# Reshaping a minibinder for an FHA domain protein

A phenylalanine, set in a loop among valines and prolines, marks a greasy patch on the target, an FHA domain protein from Streptosporangiales. A 78-residue minibinder was modelled against this site and altered by one or two replacements at a time. All structures and binding outcomes here were computed, not measured in the lab.

Target sequence: MNEVGRGGARWRAIVGADPAYYQYMVDQGMLDPERIVFPVGLRRRGVPLEGERVRVGRGNRARGLVPEIDLGGTGGDPAVSQIHAVLLARPGGTWVLIDPGSTNGTTINGTADPIGRDVAVPLNDGDRIYLGAWTVIILQKGWSR

Starting binder: QARRRARKENLKRLILFVKVLGRQELGVKFDFDPDNITAEEWRQLKALYRFFKKKYPDIDVLPDEDFLDEDDEALVAQ

A model of the two together, with the target as the first chain:
Amino acid sequence: MNEVGRGGARWRAIVGADPAYYQYMVDQGMLDPERIVFPVGLRRRGVPLEGERVRVGRGNRARGLVPEIDLGGTGGDPAVSQIHAVLLARPGGTWVLIDPGSTNGTTINGTADPIGRDVAVPLNDGDRIYLGAWTVIILQKGWSR
Amino acid sequence: QARRRARKENLKRLILFVKVLGRQELGVKFDFDPDNITAEEWRQLKALYRFFKKKYPDIDVLPDEDFLDEDDEALVAQ
């Protein structure tokens, strides 16, 4: 018996690059497009949300810090903090977003103001989290892994 | 109103996609005005979108590509 059809939905995060967000950051003077190039070849990827905590960031390989959603390394987003955001599981199978103090802030669904530091923001199916220079994370509530 | 805002947002996203890729991949500075798109410019935007999306299918641009099939007159200002 799989859990999706009988007891609830699984969530995943679709991680990719958003050119409109990137250009908005350029237009706001937050990025130099000659220094931070949009990653046209970046493949979209799905990361299942499992366990109690999913960290989002570029990590720190030298210190053994590897976030569950790893935005570092070759082709990574240079404007993302080591731990930029955290997704926490809630009773009932939902998730919340927390920004623990990222350097450049976290926005959701195109709002102009960053979410508050350490404020738990409930996530819904289809929510779009923006962080870094070009990163978008799209929440997907589904029936399969 | 919600549908009109969604169409405008999709047009802006398309314009910004073409601006980024045009500059970066072609060295061309596209400067479309979402409030004053001519029919020729709309055809150009669609062609550029399809060209870049075929090359880079994973770039997140539009939530629904049915937007590309919308009536040209609904989007063209003049």

The binder's first helix lay against the target's helical residues P19, A20, Y22 and Q23 and its loop residues V37, F38 and V40. A binder loop, from Y56 to D60, shared part of that patch and reached target arginines R43, R44 and R128. Each mutant was compared with the parent, the best design up to that point.

## 1. V20A

Binder V20, in the first helix, nestled against target P19, Y22, Q23 and F38. The alanine mutant had higher predicted affinity and became the parent. A20 touched target Q23 and made a backbone hydrogen bond to it, while binder L16 reached target Y24 and binder K19 gained a salt bridge with target D27. Binder L21 lost target V40. Alanine, smaller and better suited to helices, probably let the helix settle more snugly.

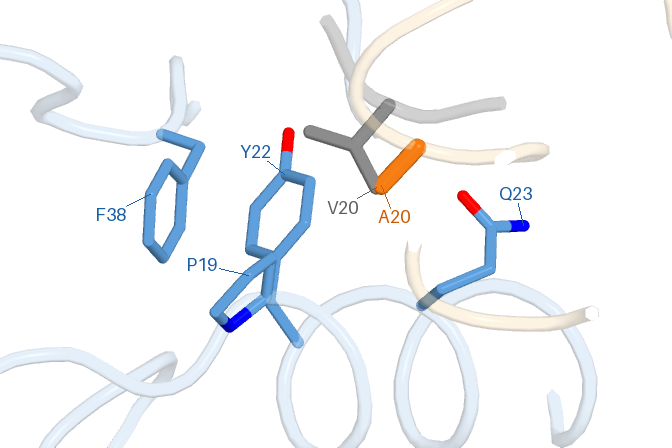
V20A, with the old side chain gray, the new one orange, and target P19, Y22, Q23 and F38 blue. Here and below, any dashes link polar atoms that lie close in one sampled model; only those that persist from model to model count as bonds in the text.

## 2. L21F and Q24N

In the same helix, L21 touched target P19 and F38, while Q24 lay against target V37 and F38 and hydrogen-bonded to the F38 backbone. Predicted binding with both replacements worsened sharply. The mutant could not be placed reliably. A bulkier ring and a shorter amide might each have spoiled the fit.

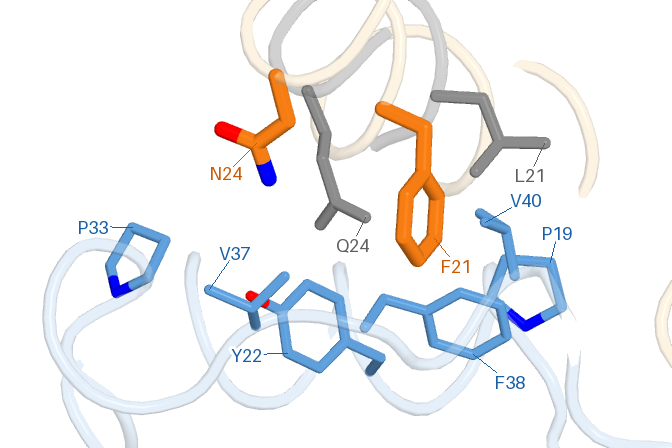
L21F and Q24N laid onto the parent's pose, near target P19, V37 and F38.

## 3. E25M

Binder E25, also in the first helix, rested on target V40. If tested, the methionine mutant would be expected to fall far behind the parent. M25 found no lasting contact with the target, though that loss hardly explains so large a drop.

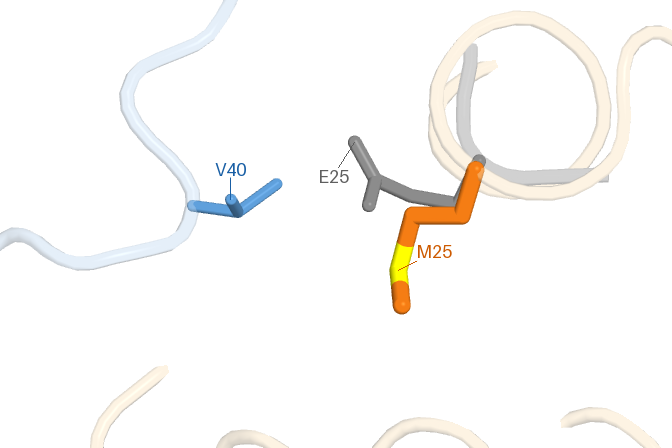
E25M beside target V40.

## 4. Q24M

Methionine replaced the binder glutamine that hydrogen-bonded to the backbone of target F38. The mutant's predicted affinity was far lower than the parent's, and its position on the target was uncertain. Methionine has similar reach but no amide, suggesting that length alone was not enough.

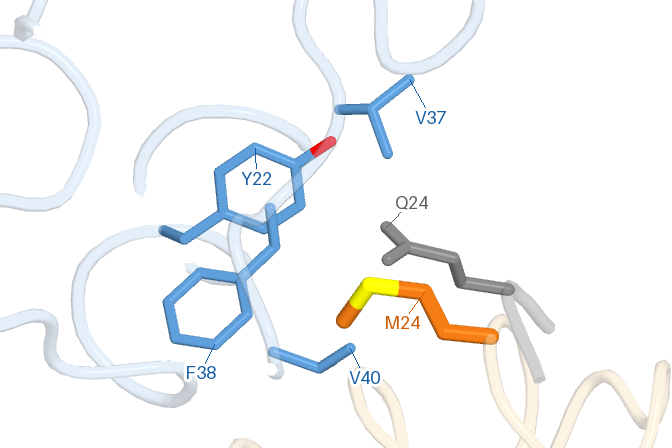
Q24M with target Y22, V37, F38 and V40.

## 5. Q24N

Binder Q24, against target V37 and F38, was shortened by one carbon, this time with L21 unchanged. Modelled binding worsened. N24 only grazed target V37, F38 and V40, its amide apparently too short to reach the backbone. The steeper fall in mutant 2 suggests that L21F had added harm of its own.

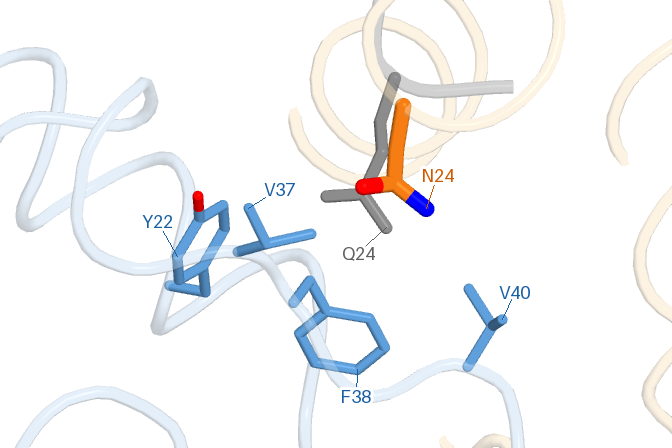
Q24N with target Y22, V37, F38 and V40.

## 6. R13L and L16P

Earlier in the binder helix, R13 touched target A20, and L16 touched target A20, Q23 and Y24. The prediction put this double mutant far behind the parent, with no dependable binding arrangement. Proline disrupts helices and is the natural suspect, but the arginine's loss may also have mattered.

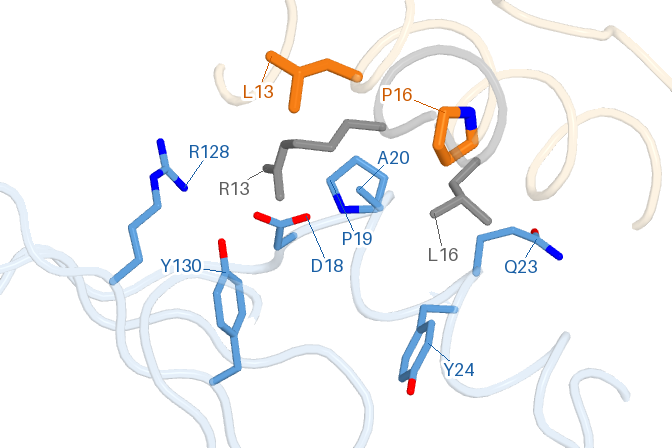
R13L and L16P near target A20, Q23, Y24 and R128.

## 7. Q24E

This replacement turned the binder amide bonded to target F38 into a carboxylate of nearly the same shape. Predicted affinity was far lower than the parent's, and no trustworthy pose emerged. Charged glutamate cannot donate a hydrogen bond, so glutamine may have been serving as a donor to the backbone carbonyl.

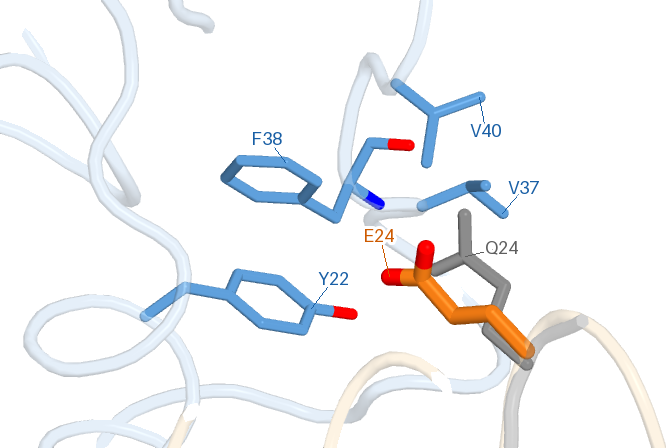
Q24E laid onto the parent's pose, near target V37, F38 and V40.

## 8. D60N

In the binder loop, D60 only brushed target R44 and R128. Predicted binding with asparagine held about level, and the parent stayed. N60 made a backbone-to-backbone hydrogen bond with target A17, hydrogen-bonded to target D18 and touched target V136. New polar bonds may have done little more than repay the cost of shedding water.

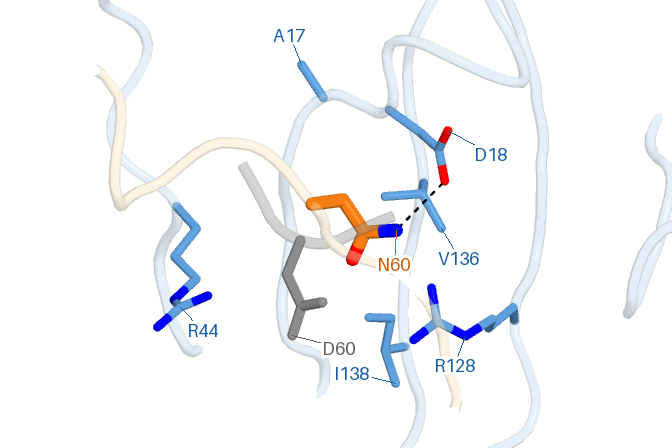
D60N among target A17, D18, R44, R128 and V136.

## 9. K19Y

Binder K19, in the first helix, lay along target Q23 and paired with target D27. In a test, the tyrosine mutant would be expected to trail the parent. Y19 kept the Q23 contact but lost the salt bridge, and binder L16 slipped off target Y24. The positive charge probably helped hold this side of the helix.

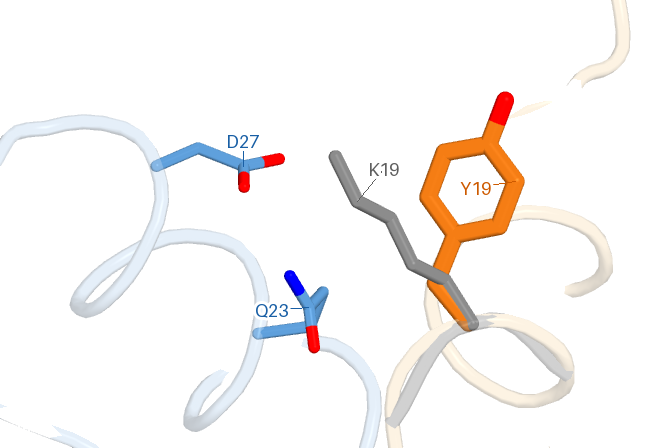
K19Y beside target Q23 and D27.

## 10. Q24V

Binder Q24, which met target V37 and F38, gave way to a short, branched hydrophobe. The mutant had lower predicted affinity than the parent. V24 touched target V40 instead, and binder R23 traded its hydrogen bond to target Q23 for a salt bridge with target E34. Neither gain seemed to make up for the missing bond to F38.

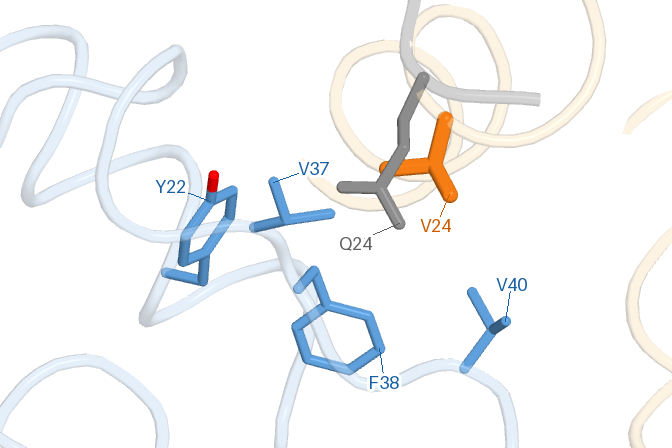
Q24V with target Y22, V37, F38 and V40.

## 11. D60I

Isoleucine replaced the binder loop's aspartate, which was in only faint contact with target R44 and R128. Predicted binding improved, and this mutant became the parent. I60 settled against target strand residues G16, V136 and I138, with a backbone-to-backbone hydrogen bond to target A17. Target R44 also gained a salt bridge with binder D58 and a backbone hydrogen bond with binder I59.

Asparagine had likewise removed the charge and bonded to A17, without a predicted benefit. The gain therefore likely came from covering the strands' nonpolar surface.

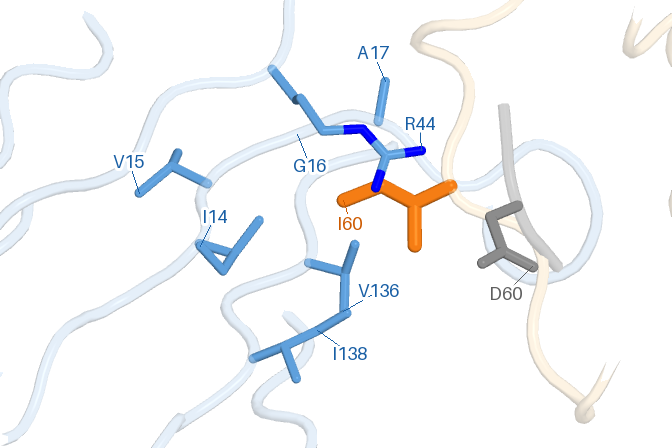
D60I among target G16, A17, R44, V136 and I138.

## 12. I59L

Next door, binder I59 sat against target P19, F38 and V40, with its backbone bond to R44. The leucine mutant was predicted to come out about level with the parent and was not kept. L59 preserved those contacts, although binder D58 lost its salt bridge. The patch seemed to accept either branching pattern.

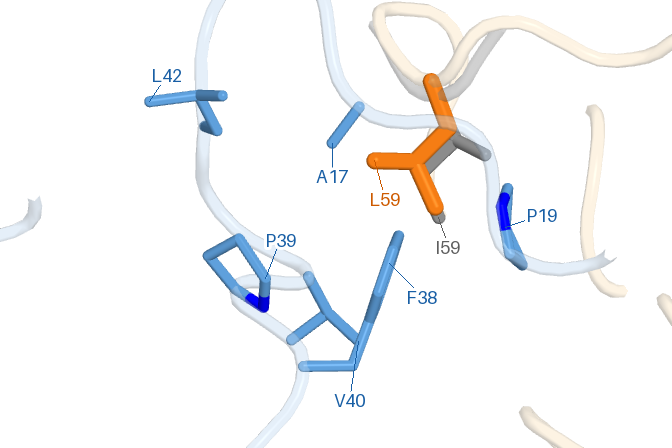
I59L against target P19, F38 and V40.

## 13. A20K and P57S

Binder A20 sat in the helix against target P19 and Q23, while binder P57, in the loop, skimmed target R44. The double mutant's predicted affinity was far lower than the parent's, and its pose was unresolved. Lysine plausibly crowded a spot where alanine had outdone valine, though losing proline could also have loosened the loop.

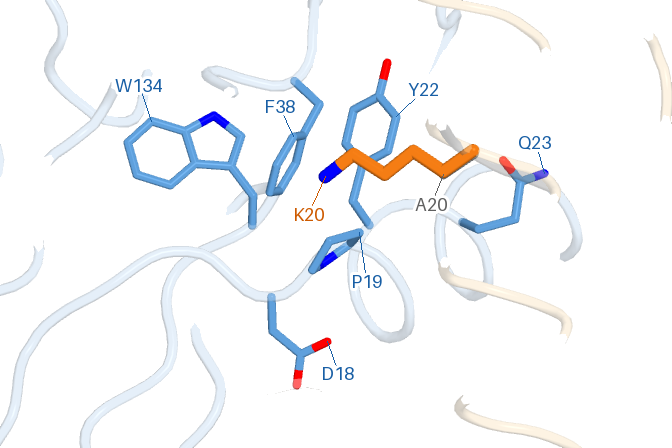
A20K laid onto the parent's pose, near target P19, Y22, Q23 and F38.

## 14. Q24E

Glutamate again replaced binder Q24, still bonded to target F38, now in the parent carrying I60. Modelled binding worsened greatly, once more without a reliable placement. The remodelled loop apparently could not offset an acid at this position.

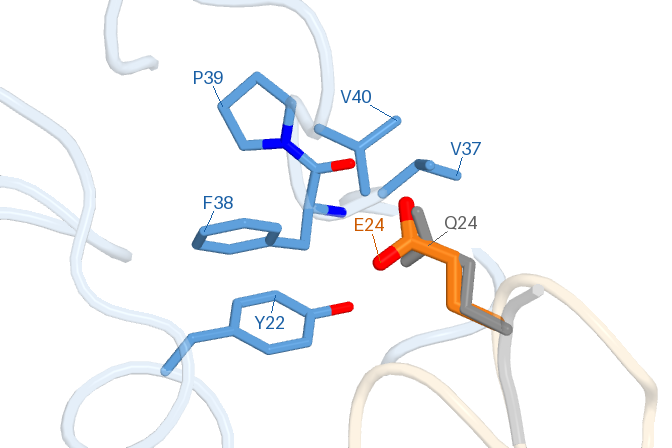
Q24E laid onto the parent's pose, near target V37, F38, P39 and V40.

## 15. F32I and P63L

Binder F32 and P63 both lay in loops, neither in sustained contact with the target. If tested, this mutant would be expected to come out ahead of the parent, and both replacements were carried forward. Neither new residue held on to the target, so contacts do not explain the gain. An effect on the binder's own shape is possible, and either replacement or both could be responsible.

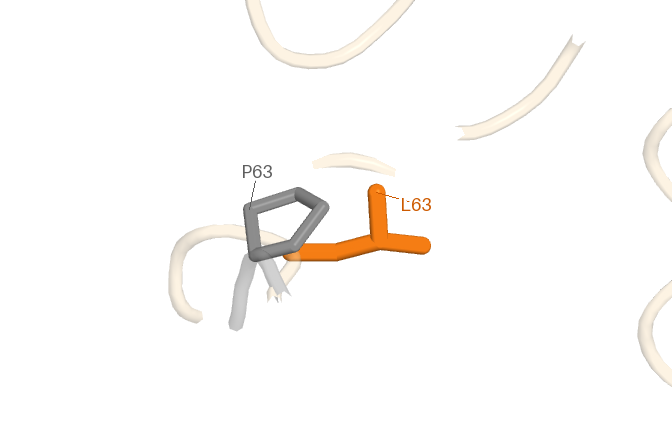
P63L, with no target residue close enough to be drawn.

## 16. F17Q and K19Y

In the binder's first helix, F17 touched target P19, and K19 engaged target Q23 and D27. Predicted affinity for the pair was far lower than the parent's, and no convincing pose was found. K19Y alone had cost less in an earlier parent, so losing the ring against P19 probably added to the damage.

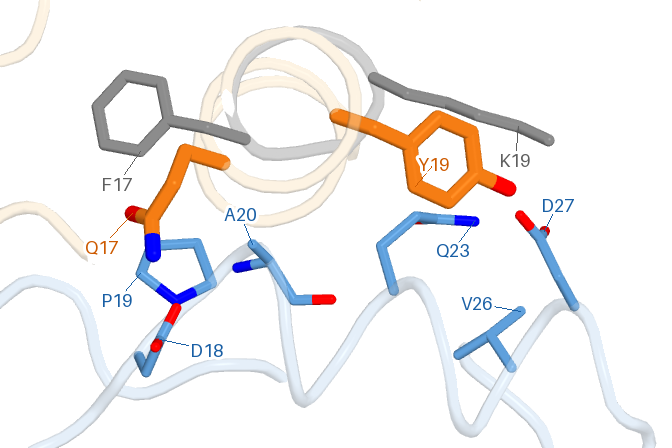
F17Q and K19Y laid onto the parent's pose, near target P19, Q23 and D27.

## 17. K19R and I59E

Binder K19 paired with target D27, while binder I59 covered target P19, F38 and V40. Predicted binding with these replacements worsened steeply. R19 kept the lysine's contacts. E59 stayed against P19 and F38 and hydrogen-bonded to the backbone of target G41, but lost V40. A charge on this greasy patch is the likelier cause, though neither replacement was tried alone.

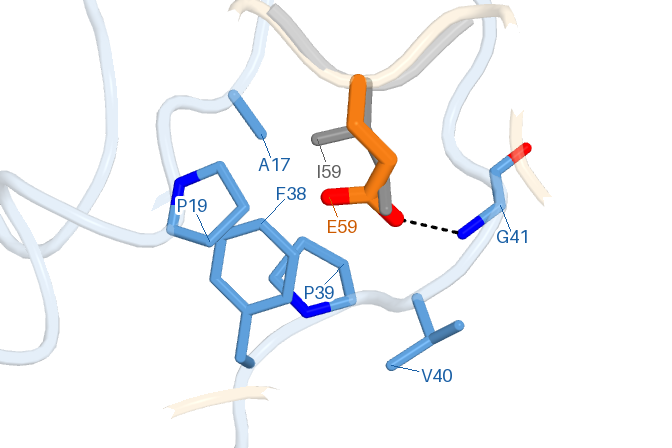
I59E among target P19, F38, V40 and G41.

## 18. I59L

Leucine was tried in the newer parent, where binder I59 still met target P19, F38 and V40. The prediction placed it roughly level, and isoleucine stayed. L59 kept the same partners, and binder I60 gained contact with target A17, D18 and R44, while binder D58 lost its salt bridge to R44. These shifts may have cancelled out.

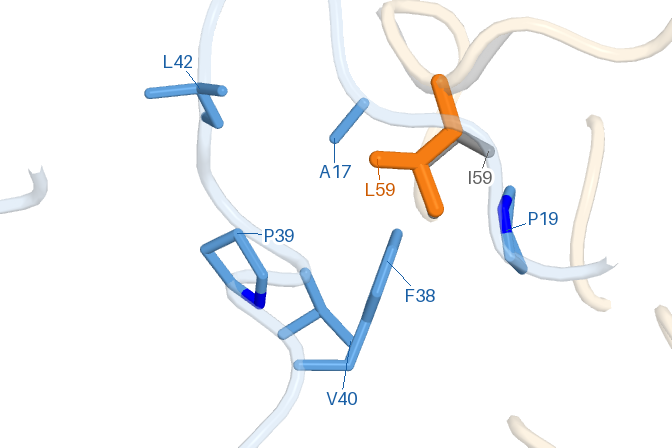
I59L with target A17, P19, F38 and V40.

## What this target wants from a binder

The best design was mutant 15, carrying V20A, F32I, D60I and P63L. Its predicted binding was far better than the starting binder's, and its interface was modelled with confidence.

Final binder: QARRRARKENLKRLILFVKALGRQELGVKFDIDPDNITAEEWRQLKALYRFFKKKYPDIIVLLDEDFLDEDDEALVAQ

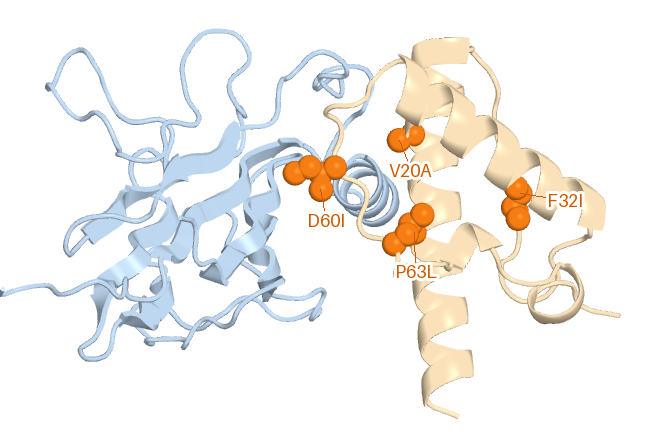
The final complex, with the target pale blue, the binder pale orange, and side chains that differ from the start as orange spheres.

On the binder helix, the predictions favor glutamine at 24, whose amide reaches the backbone of target F38. They favor a small residue at 20, facing target P19 and Q23, and a positive one at 19, opposite target D27. Binder L16, F17 and L21 supply the surrounding hydrophobic contacts, although each was replaced only alongside another residue.

In the binder loop, the predictions favor isoleucine or leucine at 59, against target P19, F38 and V40, and a hydrophobe such as isoleucine at 60, over target G16, V136 and I138. They also favor binder I32 and L63 as a pair, for reasons the contacts leave open.

They argue against asparagine, valine and especially methionine or glutamate at binder position 24, methionine at 25, and tyrosine at 19. With less certainty, since the evidence came from double mutants, they also discourage proline in the helix, extra bulk at 20 or 21, a polar residue at 17, and an acid at 59.